The surface that the binder covered on this AsnC family protein from Bacillota was largely helical, with charged side chains set among nonpolar ones. The binder was a nanobody (VHH), numbered here sequentially along its chain. Structures and effects on binding alike were computed estimates, presumably reasonable but never measured.

Target sequence: MAKRPTMKQLQMNDQQQSKQLAKLTQELNDLKAKSTHTDERLKNLERREIITLLQEKNIPGSSKYRYTYEEIAEIVGTSPSTVARIAKEEGISRRTYKVL

Starting nanobody: QVQLVESGGGLVQPGGSLRLSCAASGSDFIISSNGWYRQAPGKQRELVAHISVVGRTLYADSVKGRFTISRDNAKNTVYLQMNSLKPEDTAVYYCNEYSYGFDPSSGNYYLLSSSWGQGTQVTVSS

Here is the predicted structure of the unmutated complex.
Amino acid sequence: MAKRPTMKQLQMNDQQQSKQLAKLTQELNDLKAKSTHTDERLKNLERREIITLLQEKNIPGSSKYRYTYEEIAEIVGTSPSTVARIAKEEGISRRTYKVL
Amino acid sequence: QVQLVESGGGLVQPGGSLRLSCAASGSDFIISSNGWYRQAPGKQRELVAHISVVGRTLYADSVKGRFTISRDNAKNTVYLQMNSLKPEDTAVYYCNEYSYGFDPSSGNYYLLSSSWGQGTQVTVSS
Repeated sequence: MAKRPTMKQLQMNDQQQSKQLAKLTQELNDLKAKSTHTDERLKNLERREIITLLQEKNIPGSSKYRYTYEEIAEIVGTSPSTVARIAKEEGISRRTYKVL
Repeated sequence: QVQLVESGGGLVQPGGSLRLSCAASGSDFIISSNGWYRQAPGKQRELVAHISVVGRTLYADSVKGRFTISRDNAKNTVYLQMNSLKPEDTAVYYCNEYSYGFDPSSGNYYLLSSSWGQGTQVTVSS
């Protein structure tokens, strides 16, 4: 005994699906916002560690830097180009001399 | 102020093992990164191992596969497990720590302290 849905039943199902979609969209947006906030704090911490390592000297009073850009990138889990960009942004980019 | 005390050094035969410890005192729950360095007579101090604020590790090529850095945050202690020791591992070993604070008003982390231990001697000889 199969019953056909009435026009009212089809309209109510469509309204309930629209409500469910709106709820899921809001939940997705809330999760994205939470994830973005956590990611920003982690990136800020990693940036601070990069700045610290960029300025570390081999021994106290030395002019030689302790870490290369590649070493810093490996420590933090980023690229050497990101380390170089942050160094430039912070005004601590290392000067490269070519001696002929 | 954070003070670092190394222990666990000593005399060991080639192929032996030692575990170095670096205990931090005077610290609270602080986000930190830590390293082990060594200096042999007549040589510059070199990085041996580093553990980042998120637990990523870096090793000098000369110790990869033989040494392991680890951190126990509950004890404020960093370890260096040294296996398959060689005479060229003979050096004074130093630990260090970078500690970071968080400023809620700026939303930024800042370097709170940078500390070094006094060193512990490791001698690998028959």

At the start, the nanobody's CDR3 loop lay along the target helix bearing R41, N44, L45, R48, E49 and T52. CDR1 met the same helix, while CDR2 reached from it to a second patch around the target's E74 and I75.

The first step swapped S to K at position 33, in CDR1, and the variant was predicted to behave as a compromised binder. The serine had hydrogen-bonded to the target's E49. Lysine might have paired with that acid, but no reliable binding arrangement emerged, perhaps because the site could not accommodate a long, charged side chain.

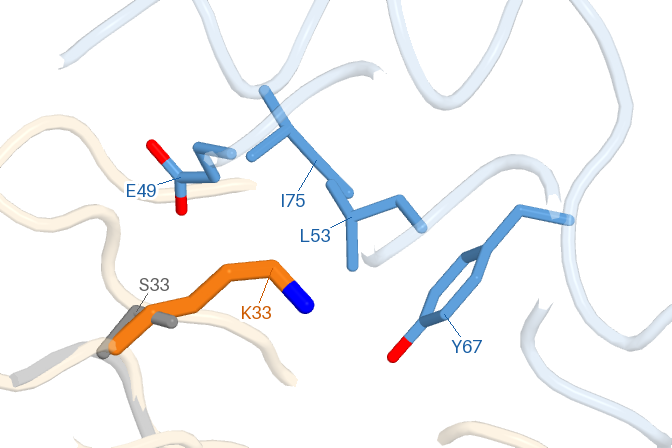
S to K at position 33, overlaid on the earlier pose near E49, L53, Y67 and I75, with the old side chain gray, the new one orange and target residues blue. These views use one predicted model apiece and draw its polar contacts as dashes; a bond that most other predictions lack is treated as absent in the text.

Next came I to Y at position 31, V to D at 53 and G to Y at 107, one swap in each CDR, which together tended to worsen predicted binding. Positions 31 and 53 had both rested on the target's L45, and 107 had grazed its N44. The variant could not be placed with confidence. Aspartate at 53, beside the target's acidic E49, was one plausible cause.

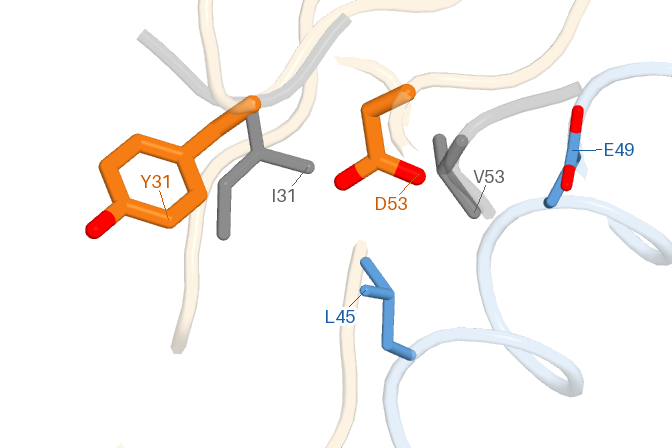
The swaps at 53 and 31, overlaid on the earlier pose near target L45 and E49.

With S to K at position 33 and Y to F at 98, in CDR3, the modelled interaction was weakened. The tyrosine had lain against the target's T52, L53 and E56, but the variant's placement was uncertain. Since the lysine had already been unfavorable alone, little could be learned about removing the hydroxyl.

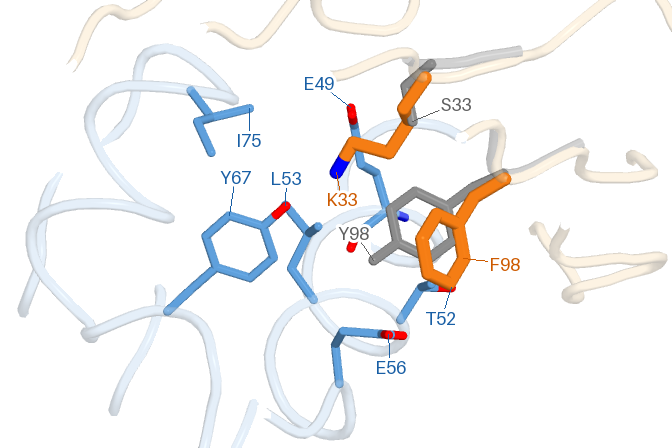
The swaps at 33 and 98, overlaid on the earlier pose near target E49, T52, L53 and E56.

Under S to D at position 52 in CDR2, with G to K at 107 and S to G at 114 in CDR3, the predicted interface became weaker. All three original residues had only brushed the target, and no dependable new contacts were found. Aspartate at 52 may have been repelled by the target's E49, though this was not isolated.

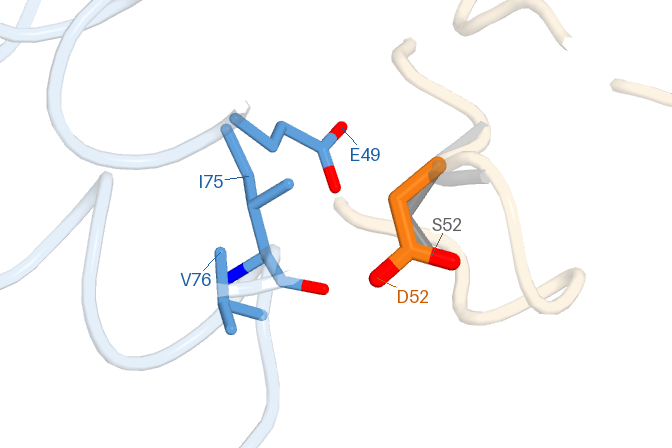
S to D at position 52, overlaid on the earlier pose near target E49, I75 and V76.

Taken on its own, R to K at position 56, in CDR2, appeared neutral for computed binding, and was not kept. Arginine had skimmed the target's I75, V76 and G77. Lysine retained the charge and settled against G77, while the binder's Y100 lost a hydrogen bond to target T52.

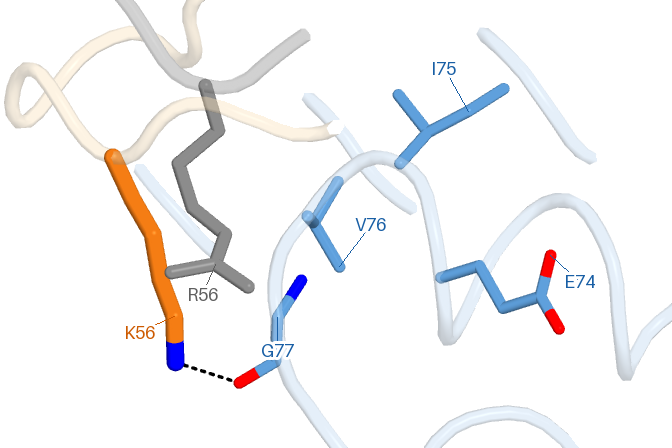
R to K at position 56, beside target residues E74 to G77.

The variant with I to R at position 31, F to E at 102 and Y to K at 109 was modelled as a poorer binder, with no clear placement. In CDR3, the binder's F102 had leaned on target R41, and its Y109 had contacted R41, N44, L45 and R48 through packing and hydrogen bonds. Replacing both rings with charges probably removed much of that fit.

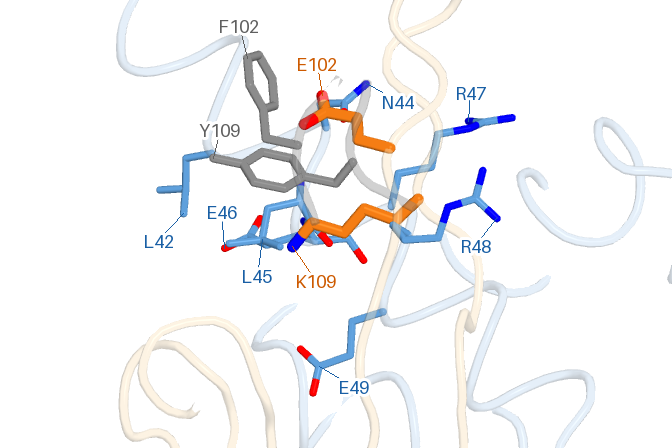
The swaps at 109 and 102, overlaid on the earlier pose near target N44, L45 and R48.

The next swap, S to G at position 52, tended to improve predicted binding and gave the best design so far. Like serine, glycine scarcely reached the target's E49 and I75. The gains lay nearby: the binder's H50 hydrogen-bonded to target Y67, its L58 packed against that ring, and its R56 met target I75. Removing the side chain may have let CDR2 settle closer.

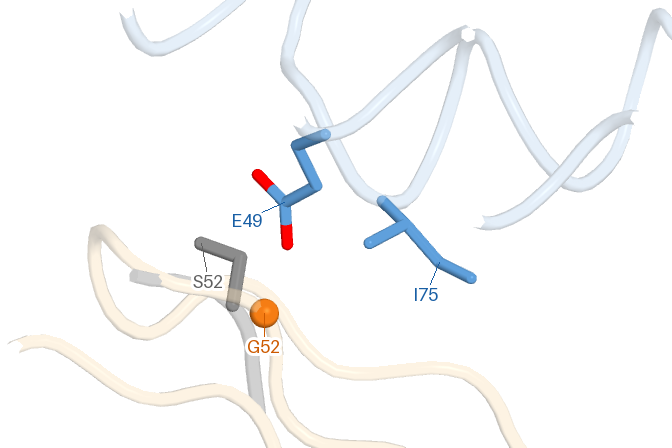
S to G at position 52, near target E49 and I75.

With S to D at position 33, V to K at 54 in CDR2 and Y to K at 98, the modelled interaction was greatly weakened. Positions 33 and 54 had lightly touched the target's E49 and L42, respectively, while the tyrosine had packed against its T52 and hydrogen-bonded to its E56. No trustworthy arrangement remained to distinguish the effects of the three new charges.

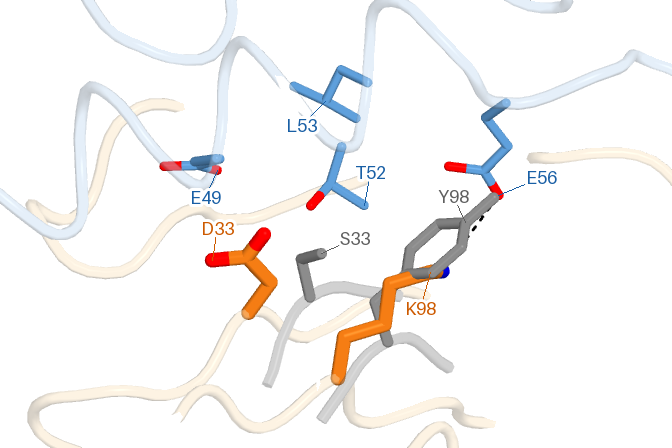
The swaps at 98 and 33, with target E49, T52, L53 and E56.

Under L to Y at position 58 in CDR2, with Y to D at 109 and L to M at 111 in CDR3, the predicted interface weakened. The leucines had covered the target's Y67, E71, E74 and I75 at one end and its T52 at the other. The new contacts were unresolved, but losing the broadly engaged ring at 109 was again a likely cost.

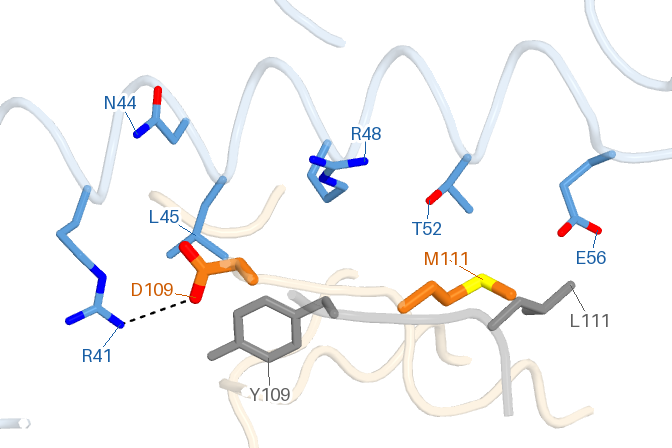
The swaps at 109 and 111, with target R41, N44, L45, R48, T52 and E56.

Taken together, N to H at position 34, in CDR1, and Y to K at 98 appeared to favor computed binding, and both entered the best design so far. Neither residue at 34 made steady target contact. Lysine at 98 still packed against the target's T52 and replaced the hydrogen bond to its E56 with a salt bridge. That pairing plausibly outweighed two lost contacts, binder Y37 with target R66 and binder Y100 with target T52 by hydrogen bond, although the histidine could have contributed.

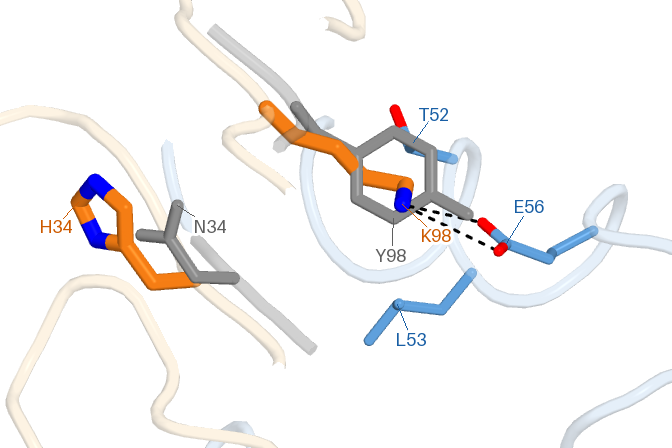
The swaps at 98 and 34, with target T52, L53 and E56.

The variant with Y to W at position 100, G to Y at 101 and Y to V at 109, all in CDR3, was predicted to be a severely compromised binder. The two tyrosines had together covered the target helix from R41 to T52, whereas the glycine had made no lasting contact. Reshaping both anchors probably spoiled the fit, and no convincing placement was found.

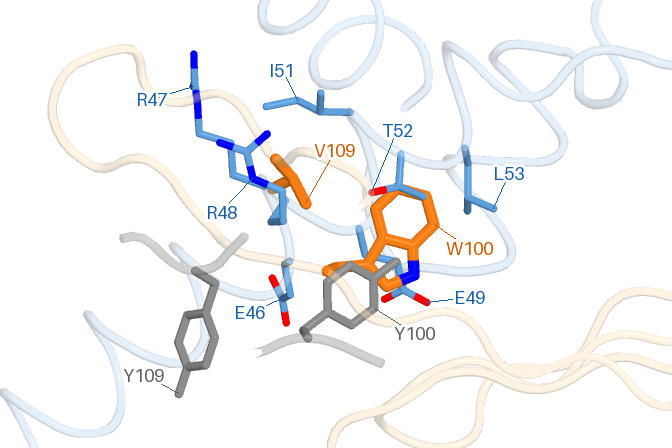
The swaps at 109 and 100, overlaid on the earlier pose near target R48, E49 and T52.

S to D at position 33, tried alone, sharply worsened predicted binding. Serine had only grazed the target's E49, yet the variant had no reliable placement, consistent with repulsion between neighboring acids. This swap might therefore have explained the earlier triple that contained it.

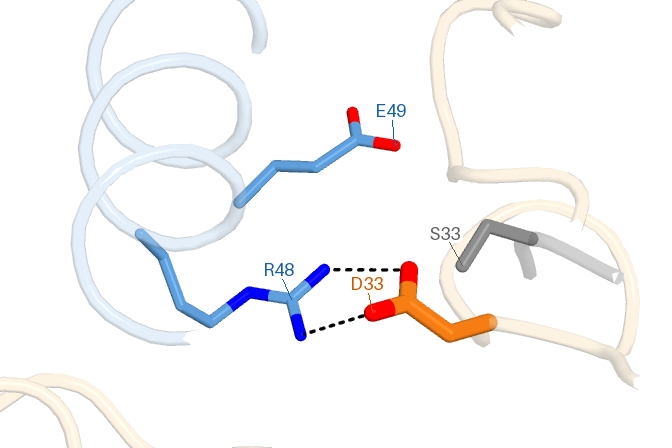
S to D at position 33, near target R48 and E49.

With I to V at position 31, V to K at 54 and S to N at 114, the modelled interaction was strengthened, and all three joined the best design so far. Valine at 31 loosened the contact with the target's L45, and 114 stayed clear of the interface. Position 54 went from brushing target V76 to forming a salt bridge with target E46, the likeliest source of the gain, though it was never tested alone.

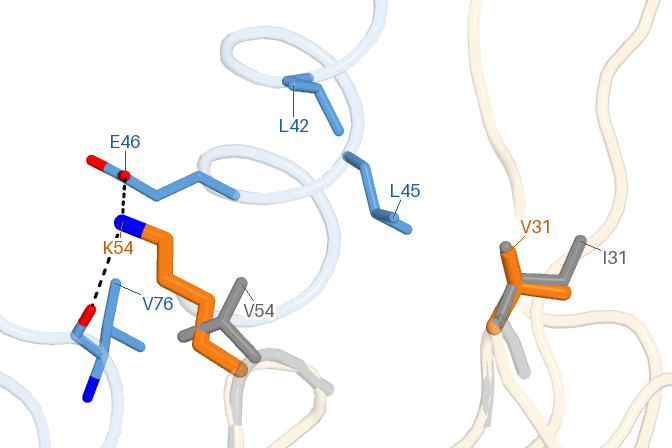
The swaps at 54 and 31, with target L42, L45, E46 and V76.

Under S to D at position 33, repeated on this new background, the predicted interface became far weaker. The serine's light touch on target E49 again gave way to an uncertain arrangement, so the added lysine at 54 did not appear to offset the acid.

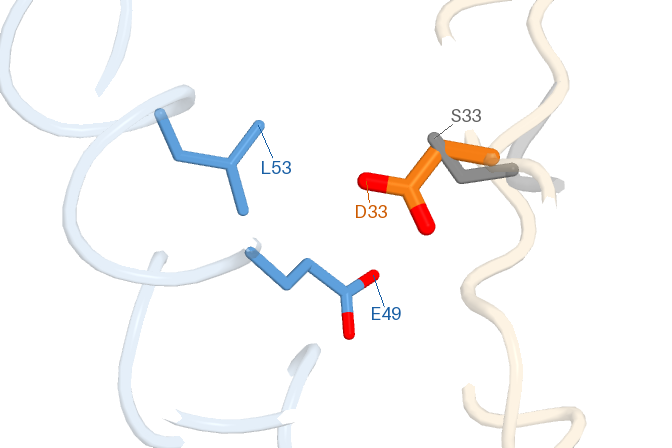
S to D at position 33, overlaid on the earlier pose near target E49 and L53.

Together, S to R at position 33 and R to M at 56 appeared to disfavor computed binding strongly. Arginine at 56 had by then hydrogen-bonded to the backbone of target E74, a bond that methionine's side chain could not donate. With no dependable placement, that loss could not be separated from possible crowding at 33.

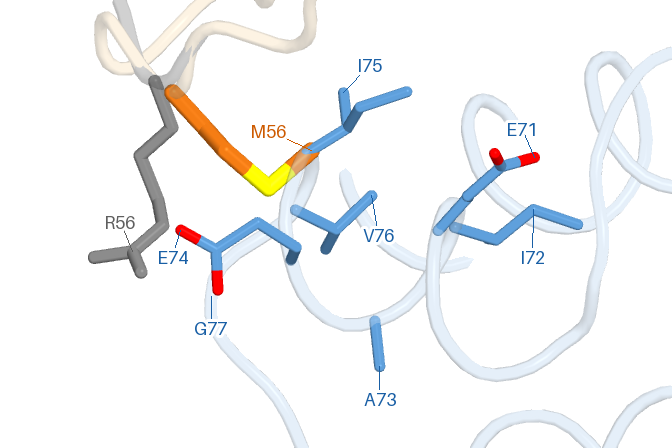
R to M at position 56, overlaid on the earlier pose near target residues E71 to G77.

The variant with V to I at position 31, S to D at 33 and L to P at 111 was modelled as a much poorer binder, its contacts unresolved. Proline may have distorted CDR3 where leucine had met the target's T52, but the aspartate alone had already produced a loss of this order.

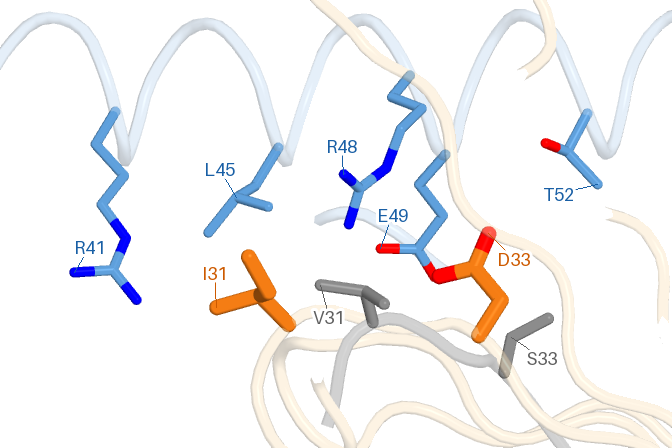
The swaps at 33 and 31, with target R41, L45, R48, E49 and T52.

L to H at position 58 tended to worsen predicted binding. Histidine stayed against the target's E71 and I75 and gained a hydrogen bond to its E74, but lost leucine's contact with its Y67. The binder's R56 also let go of target E74 and I75. One new polar bond apparently could not repay those losses.

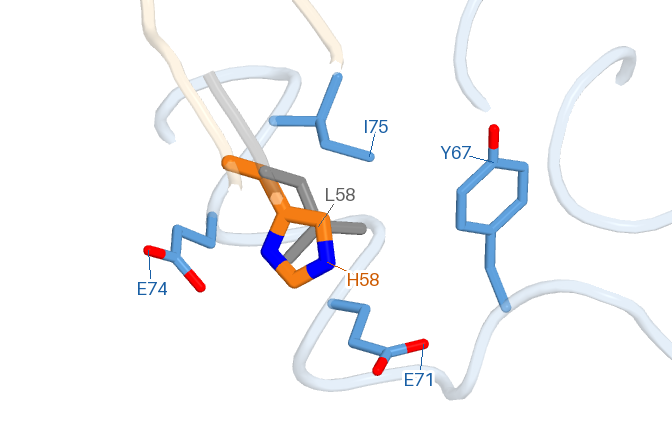
L to H at position 58, with target Y67, E71, E74 and I75.

With R to H at position 56, the modelled interaction was preserved, and the swap was not adopted. Histidine gave up the bond to the backbone of target E74 but lay against its I75, V76 and G77, while the binder's L58 gained contact with E74. Packing seemed to compensate for the missing bond.

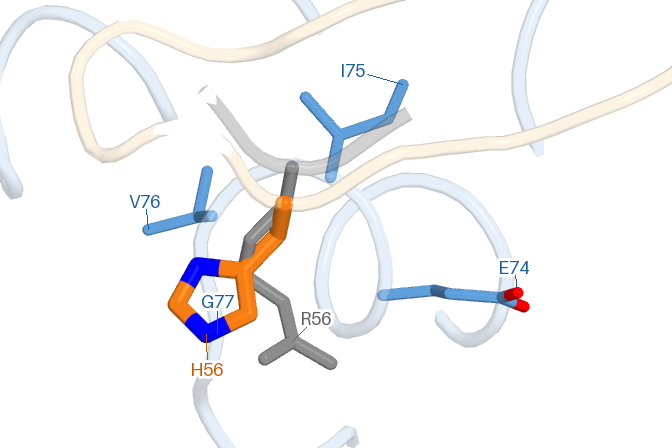
R to H at position 56, beside target residues E74 to G77.

The best design overall carried V31, H34, G52, K54, K98 and N114. It was predicted to bind far better than the start, with moderate confidence in the interface.

Final nanobody: QVQLVESGGGLVQPGGSLRLSCAASGSDFIVSSHGWYRQAPGKQRELVAHIGVKGRTLYADSVKGRFTISRDNAKNTVYLQMNSLKPEDTAVYYCNEKSYGFDPSSGNYYLLSNSWGQGTQVTVSS

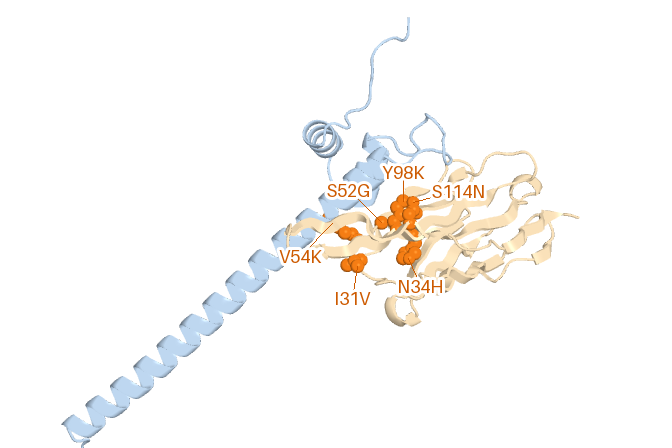
The final complex, with the target pale blue, the binder pale orange and side chains that differed from the start as orange spheres.

For this target, the predictions favored keeping the binder's aromatic Y100, F102 and Y109 along the helix from R41 to T52, supported by N108 and L111, although the rings were changed only in combinations. They favored lysines at 54 and 98, opposite the target's E46 and E56, each introduced alongside other swaps. At the target's Y67 and I75 patch, they favored the binder's H50 and nonpolar L58, with glycine nearby at 52, while 56 tolerated arginine, lysine or histidine. They argued against histidine at 58, acids near target E49 and, above all, charge of either sign at 33, where small, neutral serine fared best.